Interviewer: The target is the mitochondrial GTP:AMP phosphotransferase from leotiomyceta, and the binder is a nanobody.
Target sequence: MIIVGAPGVGKGTHTERLLNRYPQLSSVSSGDLLRENVRKKTRIGKEAEALMNRGELVPDNVILRLIRNALHPDTSFILDGFPRNAQQAAQLDKLIPINLAIHVHTPFEIIMDRITNRWVHPPSGRTYNTTFNPPKVEGKDDATGEKLVQRDDDKPEVWKARLSQFEESAKPLLQHYEKMGVLWRVEGNSSDEISPKIFEEFDKKFGK
Starting binder sequence: EVQLVESGGGLVQAGGSLRLSCVASGIDISNDDLAWYRQPPGNERDWVATILGSKGYYADSVKGRFTVSRDNAKNTLYLQMNSLEPEDTATYYCWDQNDDIWGQGTLVTVSS

Predicted complex (target, then binder):
Amino acid sequence: MIIVGAPGVGKGTHTERLLNRYPQLSSVSSGDLLRENVRKKTRIGKEAEALMNRGELVPDNVILRLIRNALHPDTSFILDGFPRNAQQAAQLDKLIPINLAIHVHTPFEIIMDRITNRWVHPPSGRTYNTTFNPPKVEGKDDATGEKLVQRDDDKPEVWKARLSQFEESAKPLLQHYEKMGVLWRVEGNSSDEISPKIFEEFDKKFGK
Amino acid sequence: EVQLVESGGGLVQAGGSLRLSCVASGIDISNDDLAWYRQPPGNERDWVATILGSKGYYADSVKGRFTVSRDNAKNTLYLQMNSLEPEDTATYYCWDQNDDIWGQGTLVTVSS
């Protein structure tokens, strides 16, 4: 299965919650597979290492070979980091068909409320929301006590453009899985609202 | 696939300058929170600089000497390092906070 969503919808949170709730699931990350194969000096790992040592990107066909070799027919998994576009999705279908693609959506108005209340600790990347995830002390990072800041480009018109761009670029990928009948959309204002809906759909499709 | 590849490291004498580059592939970094970290030989990885939107934030040890910037057209993060000191010797890594992705690093050696 895969999870698709705009920046800030909590894809990582939902992956973590699924793995905790369903012990039979595992996360399959293309980056982790790459690192493991380089460490074990597999044929694919040596090929990938040579490319990286030259400063070159690892091509999709190498990533697909890593995924193919990592999959066991009797395991359930969440793919992370691949596919990111319809071309990659079509290539992946030749190896394993995805049986559930989850499109996580949060209404634009809620996303805008989040960015206007968003504060960041630059050294760590820790992010706070004064409404939904406030720091313990106003304006201060919980771990260090250092000052929080807002991004200078957290503006409605900038974010409207970013979200439109994401929707346009993701559209072919979502249409690919919709045509295959495996796309499921979920909408919510928070990860806490969305997670129960994901669990219910997962149980419906894969449980009794 | 999302990859970050650092370049521009090398050997430089104290007082010199280097510009590091971090090229992203498989993702548009224009809207991401990006950072530079460094790992001195035998030590832990230390924060160097973060760019949020258009504004840079810096560790005290590099303020006034280092400048973080990005070129969204080239999908590239930069670190301009001036007035280099031997203490700046480290492997430098770029980090995309939004996707939690690290580069492989580029070695900077500053000789006295």
């Amino acid at each position: 299965m895969i999870i698709v969503g705009a920046p800030g919808v909590g894809k990582g949170t939902h992956t973590e919650r699924l793995l905790n709730r369903y012990p039979q699931l595992s996360s399959v990350s293309s980056g982790d597979l790459l690192r493991e194969n380089v460490r074990k000096k597999t044929r694919i790992g040596k090929e990938a290492e040579a490319l990286m040592n030259r400063g070159e990107l690892v091509p999709d066909n190498v990533i697909l070979r890593l995924i193919r070799n990592a999959l066991h027919p009797d395991t359930s998994f969440i793919l992370d980091g691949f596919p990111r576009n319809a071309q990659q999705a079509a290539q992946l279908d030749k190896l394993i068909p995805i049986n559930l693609a989850i499109h996580v959506h949060t209404p634009f108005e809620i996303i805008m409320d989040r960015i206007t209340n968003r504060w960041v600790h630059p050294p760590s990347g820790r992010t706070y929301n004064t409404t939904f995830n406030p720091p313990k002390v106003e304006g201060k990072d919980d771990a260090t006590g250092e000052k929080l800041v807002q991004r200078d480009d957290d503006k409605p018109e900038v974010w409207k453009a970013r979200l439109s761009q994401f929707e346009e670029s993701a559209k072919p990928l979502l249409q690919h899985y919709e045509k295959m009948g495996v796309l499921w959309r979920v909408e919510g204002n928070s990860s806490d609202e969305i997670s129960p809906k994901i669990f219910e759909e997962f149980d419906k499709k894969f449980g009794k | 696939e999302v990859q970050l590849v650092e370049s521009g490291g090398g050997l430089v004498q104290a007082g010199g300058s280097l510009r590091l580059s971090c090229v992203a592939s498989g993702i548009d970094i224009s809207n991401d929170d990006l950072a530079w970290y460094r790992q001195p030989p035998g030590n832990e990885r230390d924060w160097v600089a973060t760019i949020l939107g258009s504004k840079g934030y810096y560790a005290d040890s590099v303020k006034g000497r280092f400048t973080v910037s990005r070129d969204n057209a080239k999908n590239t993060l930069y670190l301009q390092m001036n007035s280099l000191e031997p203490e700046d010797t480290a492997t430098y890594y770029c980090w995309d906070q939004n996707d939690d992705i690290w580069g492989q690093g580029t070695l900077v050696t500053v000789s006295s």
Everything said here about structure or binding is computed, and no experiment stands behind any of it. The first trial is D33G, in the binder's first CDR loop. True or false: it would cost the binder some of its predicted binding to the target.

Designer: True, binding is predicted to be lost. Counting straight along the chain, the binder's Asp33 packs against the target's Arg151 and forms a salt bridge with it. Glycine has no side chain to do either, and the model finds no placement it trusts for the variant. The likely reason is the lost negative charge opposite an arginine. The starting design stays as the template.

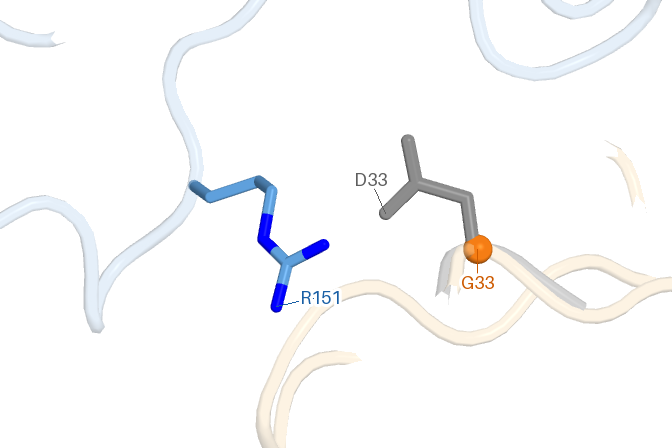
D33G, with the old side chain in gray, the new one in orange and the target's Arg151 in blue. Only one of the repeated predictions is pictured each time, with dashes for its possible hydrogen bonds; the text goes by what most predictions agree on, which may be fewer bonds.

Interviewer: Next is L52Y, in the second CDR loop. Is that variant a stronger or a weaker candidate for binding the target?

Designer: Weaker, the predictions say. In the template, Leu52 packs on the target's Val120 and Pro122, a greasy pairing. With tyrosine there, no reliable pose emerges, so there are no new contacts to read. My inference is that the larger, more polar side chain doesn't suit a spot that holds leucine well. The template is unchanged.

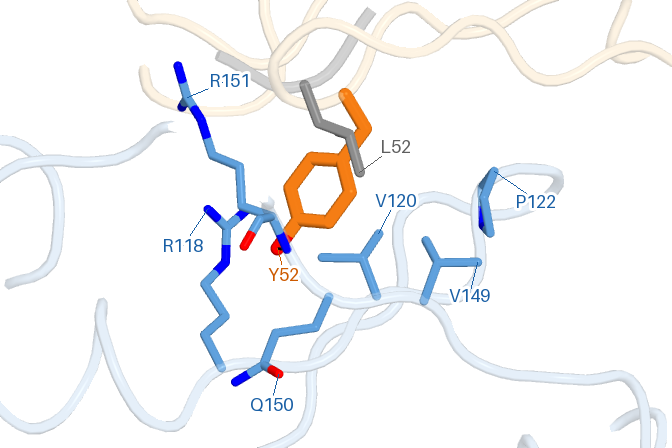
L52Y, shown with the target's Arg118, Val120, Pro122, Val149, Gln150 and Arg151.

Interviewer: T50I is also in the second CDR loop. Is predicted binding tightened or loosened?

Designer: Loosened, by the look of it. Thr50 does two jobs in the template: its side chain hydrogen-bonds to the backbone of the target's Pro122 and also packs on that proline. Isoleucine is similar in size but cannot hydrogen-bond through its side chain, which probably explains the loss. The model can't place this variant with confidence either, and the template stands.

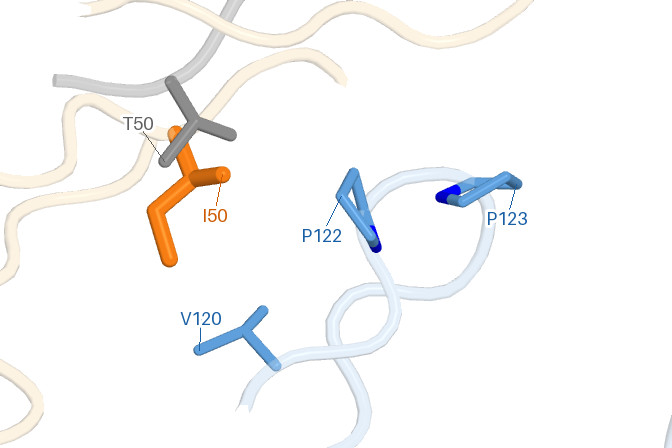
T50I, shown with the target's Val120, Pro122 and Pro123.

Interviewer: Back to the first loop for N31E. True or false: this mutation would weaken the predicted binding.

Designer: False; binding is predicted to be retained, with no real gain. Asn31 hydrogen-bonds to the target's Arg162 through its side chain and packs on it, while its backbone hydrogen-bonds to Arg151. Glutamate keeps the packing and the backbone bond, and replaces the side-chain bond with a salt bridge to Arg162. Elsewhere, the binder's Val5 loses its packing on Gly55 and Asp28 its bond to Gln165, which may offset the new charge pairing. A tie doesn't replace the template.

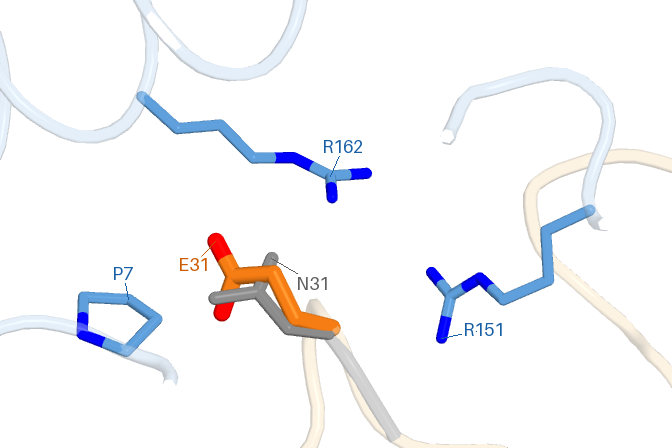
N31E, shown with the target's Pro7, Arg151 and Arg162.

Interviewer: W95Y moves us to the third CDR loop. Stronger or weaker candidate?

Designer: Weaker, it seems. Trp95 packs on the target's Ser124. Tyrosine is aromatic too, but smaller, and the modelled complex is no longer one to rely on. Perhaps the site needs tryptophan's full breadth, though a single packing contact is thin evidence. The template keeps its tryptophan.

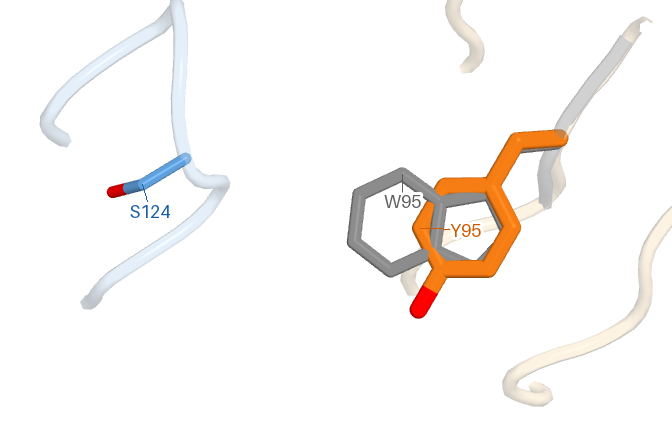
W95Y, shown with the target's Ser124.

Interviewer: Position 31 again, this time N31Y. Does it tighten or loosen predicted binding?

Designer: It tightens it, by the look of things. Tyr31 gives up asparagine's side-chain hydrogen bond to Arg162, but still packs on that arginine and now reaches the target's Val158 as well. The backbone bond to Arg151 survives. A broad aromatic ring plausibly gets more from this surface than a small polar group does. N31Y enters the template.

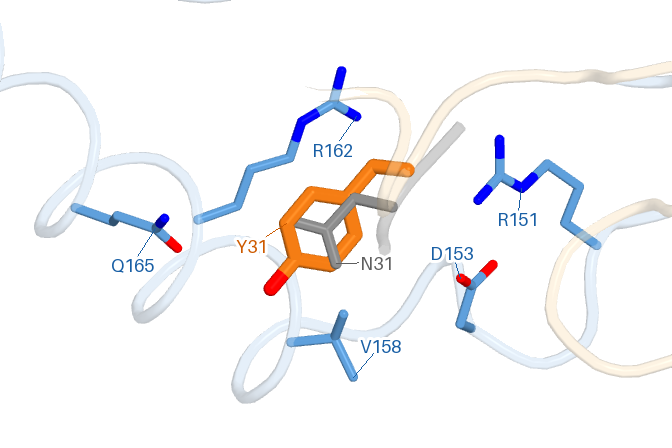
N31Y, shown with the target's Arg151, Asp153, Val158, Arg162 and Gln165.

Interviewer: On that template comes K55N, in the second loop. True or false: it would cost the binder some predicted binding.

Designer: False; it is predicted to gain. The contacts at position 55 don't say why, since lysine and asparagine both only graze the target's Asp152. The changes lie elsewhere: new backbone hydrogen bonds run from the binder's Glu1 to Gly81, Ser30 to Arg151 and Tyr31 to Arg162, while Asp28 loses its bond to Gln165. How the mutation would bring those about is unclear. K55N is carried forward.

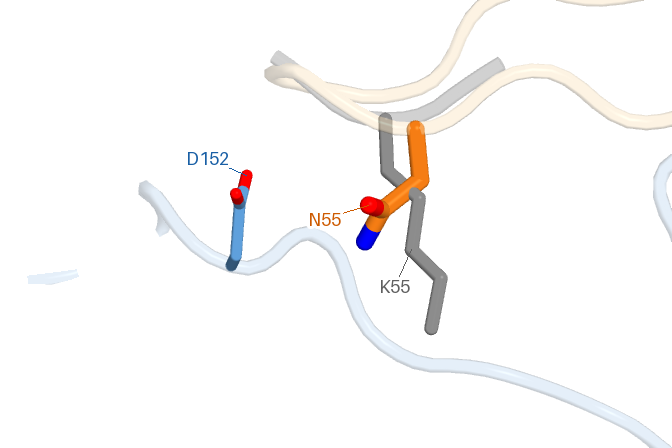
K55N, shown with the target's Asp152.

Interviewer: Q97F, in the third loop. Is the variant a stronger or a weaker candidate?

Designer: Much weaker, according to the predictions. Gln97 packs on the target's Gly125, and its side chain hydrogen-bonds to that residue's backbone. Phenylalanine can't make such a bond and is bulkier, and the model loses its grip on the pose. Lost polarity, added bulk or both could be to blame. The template stays put.

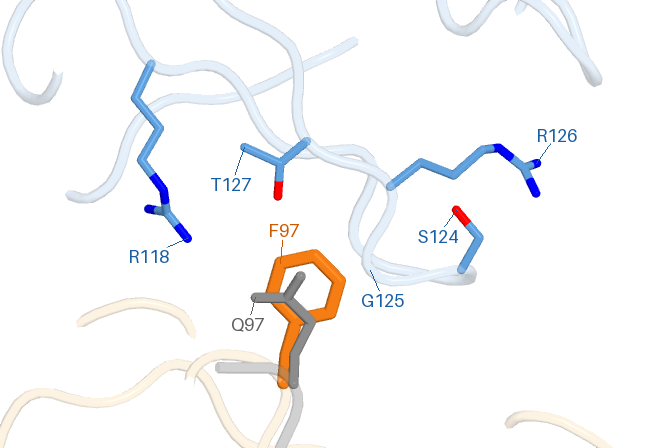
Q97F, shown with the target's Arg118, Ser124, Gly125, Arg126 and Thr127.

Interviewer: Y57R, at the far end of the second loop: tighter or looser?

Designer: Far looser, as predicted. Tyr57 packs on the target's Pro122 and Val149, both nonpolar. Arginine brings a positive charge and no aromatic ring, a poor match for such neighbours, and that is the likeliest reason no dependable pose appears. Tyrosine remains in the template.

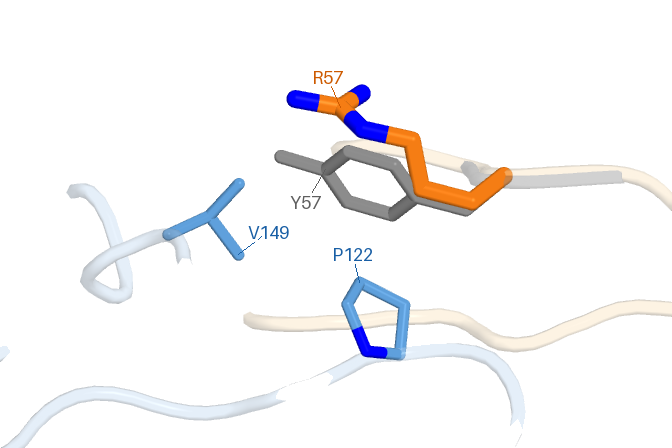
Y57R, shown with the target's Pro122 and Val149.

Interviewer: Position 52 returns with L52W. True or false: predicted binding suffers.

Designer: True, and heavily. Leu52 still packs on the target's Val120 and Pro122 in the template, and tryptophan leaves the model without a believable complex. Tyrosine failed here too, so the shared feature, a large aromatic ring in place of a compact side chain, is the natural suspect. Leucine stays.

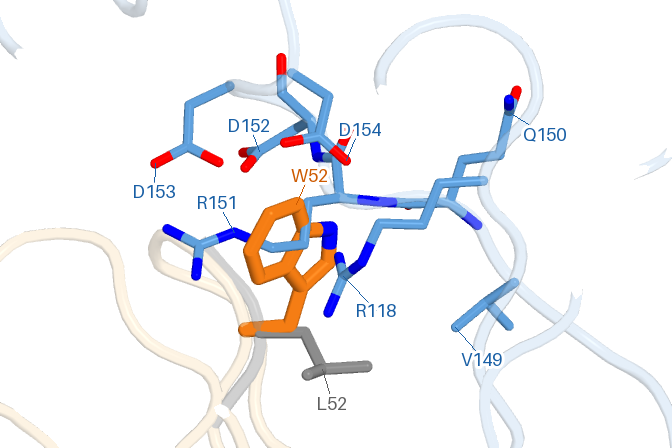
L52W, shown with the target's Arg118, Val149, Gln150, Arg151, Asp152, Asp153 and Asp154.

Interviewer: Now three mutations together: D32Q in the first loop, with G53K and S54K in the second. Stronger or weaker?

Designer: Far weaker, on the computed evidence. Asp32 forms a salt bridge with the target's Arg162, and its backbone bonds to Arg151. Gly53 sits lightly near Arg151, Asp152 and Asp153. Ser54 hydrogen-bonds to Asp152 through both side chain and backbone. None of these contacts can be confirmed in the variant, whose pose is unreliable. Lysines might be expected to like the aspartates, but Arg151 is close by as well. The trial can't say which mutation does the damage, and the template is kept.

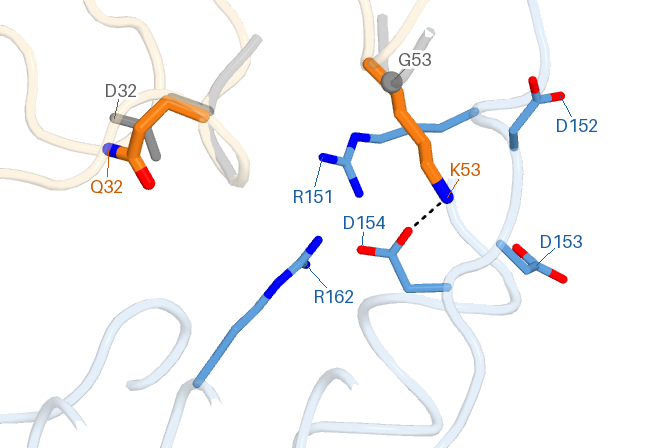
G53K and D32Q, shown with the target's Arg151, Asp152, Asp153, Asp154 and Arg162.

Interviewer: D32L tests position 32 alone. Is binding tightened or loosened?

Designer: Tightened, the model suggests. Leucine gives up the salt bridge to Arg162, but the backbone bond to Arg151 remains. Around it, the backbones of Val2 and Ser30 gain bonds to the target's Arg35 and Arg162, and Tyr31 packs on Pro7. On the other side, Tyr31's backbone bond to Arg162 goes, as do the contacts of Trp95 and Gln97 with Gly125. That mixed ledger doesn't fully explain the gain, though it does suggest the salt bridge is dispensable. D32L joins the template.

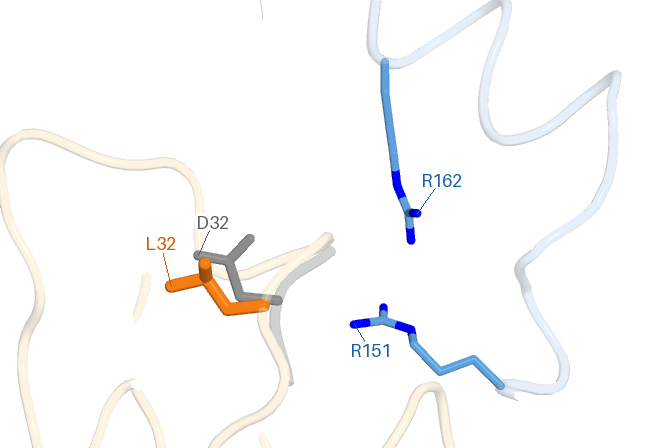
D32L, shown with the target's Arg151 and Arg162.

Interviewer: G26Y, at the start of the first loop. True or false: it would cost some predicted binding.

Designer: False; binding is predicted to hold level. Gly26 only brushes the target's Arg84, and Tyr26 makes no lasting contact at all. Nearby, the binder's Ser30 gains a side-chain bond to Arg162, while Glu1 loses its packing on the target's Ser30, and Val2 and Ile101 lose their contacts with Arg35. Those shifts may simply balance. The template doesn't change.

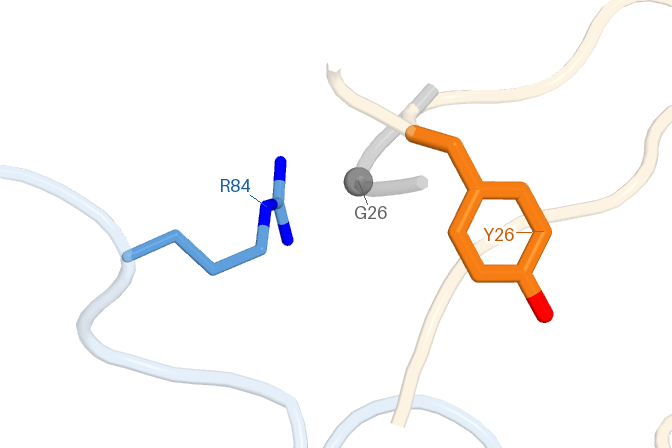
G26Y, shown with the target's Arg84.

Interviewer: Y31D puts a small acid where the tyrosine is. Is the variant a stronger or a weaker candidate?

Designer: Weaker, it appears. Tyr31 packs on the target's Pro7, Trp159 and Arg162. Asp31 keeps Pro7, Arg162 and the backbone bond to Arg151, but no longer touches Trp159. Contacts from Val2, Val23 and Ile101 disappear too. The smaller, non-aromatic side chain probably covers too little, and no salt bridge to Arg162 shows up to compensate. Tyrosine stays in the template.

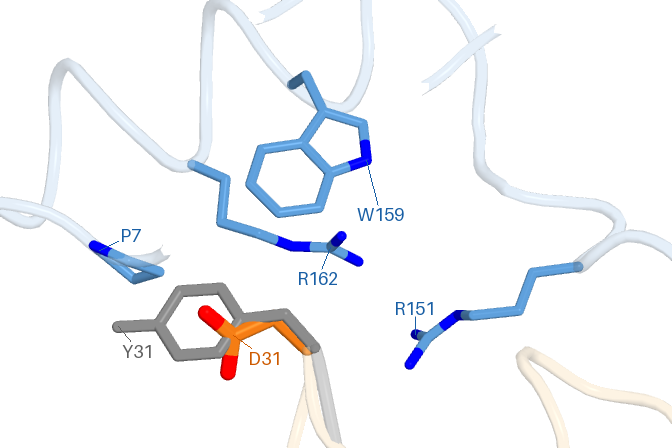
Y31D, shown with the target's Pro7, Arg151, Trp159 and Arg162.

Interviewer: And S30G, next door: tightened or loosened?

Designer: Seemingly neither. Ser30 reaches the target's Arg151 and Arg162 through its backbone, and glycine makes the same bonds. Since the side chain has no contact of its own in this template, removing it plausibly costs little. The serine is kept.

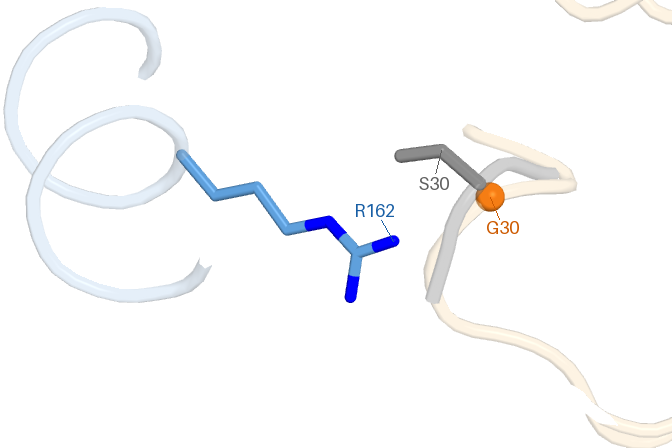
S30G, shown with the target's Arg162.

Interviewer: Y31W swaps one aromatic for another. True or false: the binder loses predicted binding.

Designer: False; it is predicted to be retained. Trp31 packs on Pro7, Trp159 and Arg162 just as tyrosine does, adds the target's Leu163, and keeps the backbone bond to Arg151. The extra contact brings no visible advantage, so either aromatic seems to serve. The template keeps tyrosine.

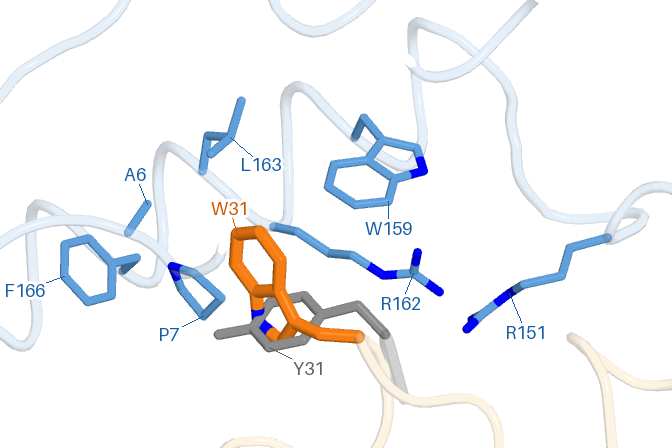
Y31W, shown with the target's Ala6, Pro7, Arg151, Trp159, Arg162, Leu163 and Phe166.

Interviewer: Another triple: G26S and I27N in the first loop, with D99N in the third. Stronger or weaker?

Designer: Stronger, by prediction. None of the new residues makes a steady contact with the target, so any effect is indirect. Val2 now packs on Gly81, and the binder's Ser30 gains a side-chain bond to Arg162. Against that, Glu1 loses its contacts with the target's Ser30 and Gly81, and Ile101 its packing on Arg35. The contacts don't settle the cause, and the three mutations can't be separated. All three enter the template.

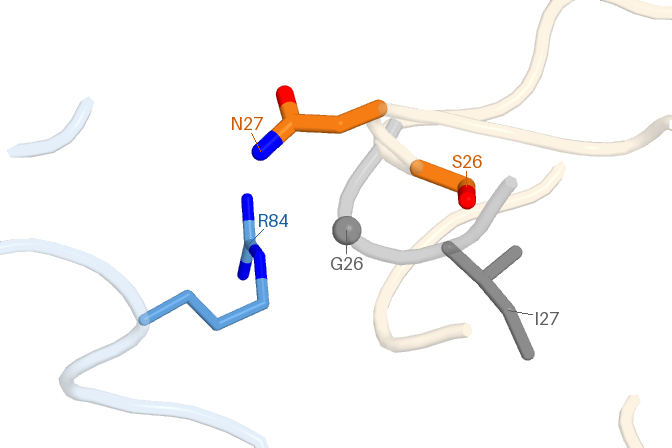
G26S and I27N, shown with the target's Arg84.

Interviewer: One more triple: S30T and D33W in the first loop, Y57N in the second. Is binding tightened or loosened?

Designer: Loosened severely, as modelled. Ser30 bonds to Arg162 through side chain and backbone, and to Arg151 through backbone; Asp33 holds its salt bridge to Arg151; Tyr57 packs on Pro122 and Val149. The variant has no trustworthy pose. Losing the acid at 33 and the ring at 57 are both plausible causes, given D33G and Y57R, but this trial doesn't divide the blame. The template survives intact.

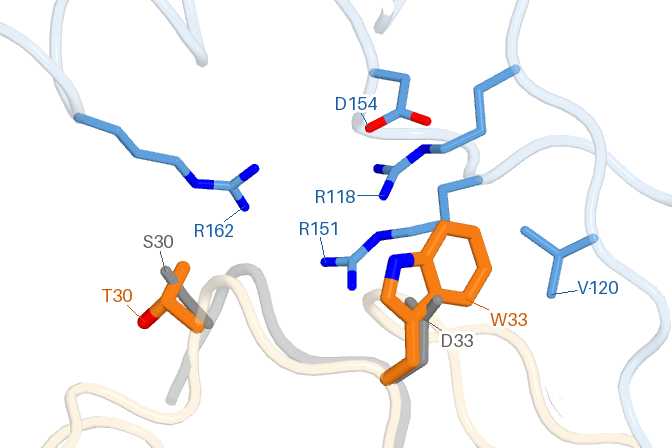
D33W and S30T, shown with the target's Arg118, Val120, Arg151, Asp154 and Arg162.

Interviewer: So which design comes out best?

Designer: The template as it now stands, carrying N31Y, K55N, D32L, G26S, I27N and D99N. It is predicted to be a far stronger candidate than the starting nanobody.
Final binder sequence: EVQLVESGGGLVQAGGSLRLSCVASSNDISYLDLAWYRQPPGNERDWVATILGSNGYYADSVKGRFTVSRDNAKNTLYLQMNSLEPEDTATYYCWDQNNDIWGQGTLVTVSS

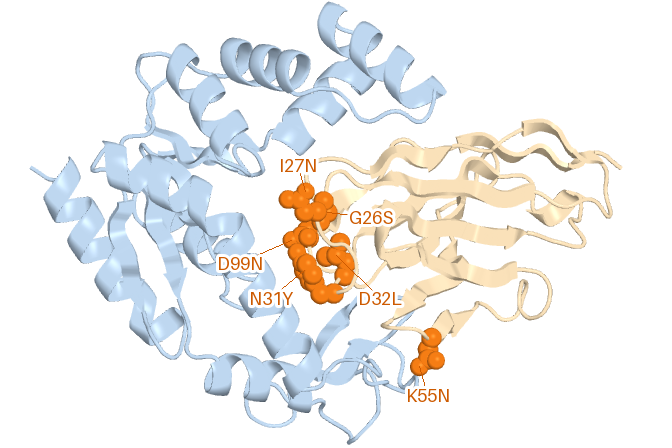
The whole final complex, with the target in pale blue, the binder in pale orange and the side chains that differ from the start as orange spheres.

Interviewer: What does this target want from a binder, then?

Designer: The predictions favor three things. First, an acid at 33 to face the target's Arg151: glycine there is predicted to weaken binding, and tryptophan appears only in a failed triple. Second, a broad aromatic at 31, lying over Pro7, Trp159 and Arg162. Tyrosine and tryptophan look equivalent, glutamate merely matches the original asparagine, and aspartate falls short of tyrosine.

Third, a well-fitted patch around Pro122. That means leucine at 52, threonine at 50 for both its hydrogen bond and its packing, and tyrosine at 57. Beside it, tryptophan at 95 and glutamine at 97 are each preferred to the one replacement tried.

Interviewer: And what should a designer avoid?

Designer: Large aromatics at 52, phenylalanine at 97, isoleucine at 50 and arginine at 57. Lysines at 53 and 54 are suspect, but they were only tried together with D32Q. Not every charge pair matters equally, either: leucine at 32 gives up a salt bridge and is still predicted to do better. At 30, the backbone seems to do most of the work, as glycine is tolerated. The gains from K55N and from the G26S, I27N and D99N set are worth keeping, but their contacts don't explain them, so they make poor general rules.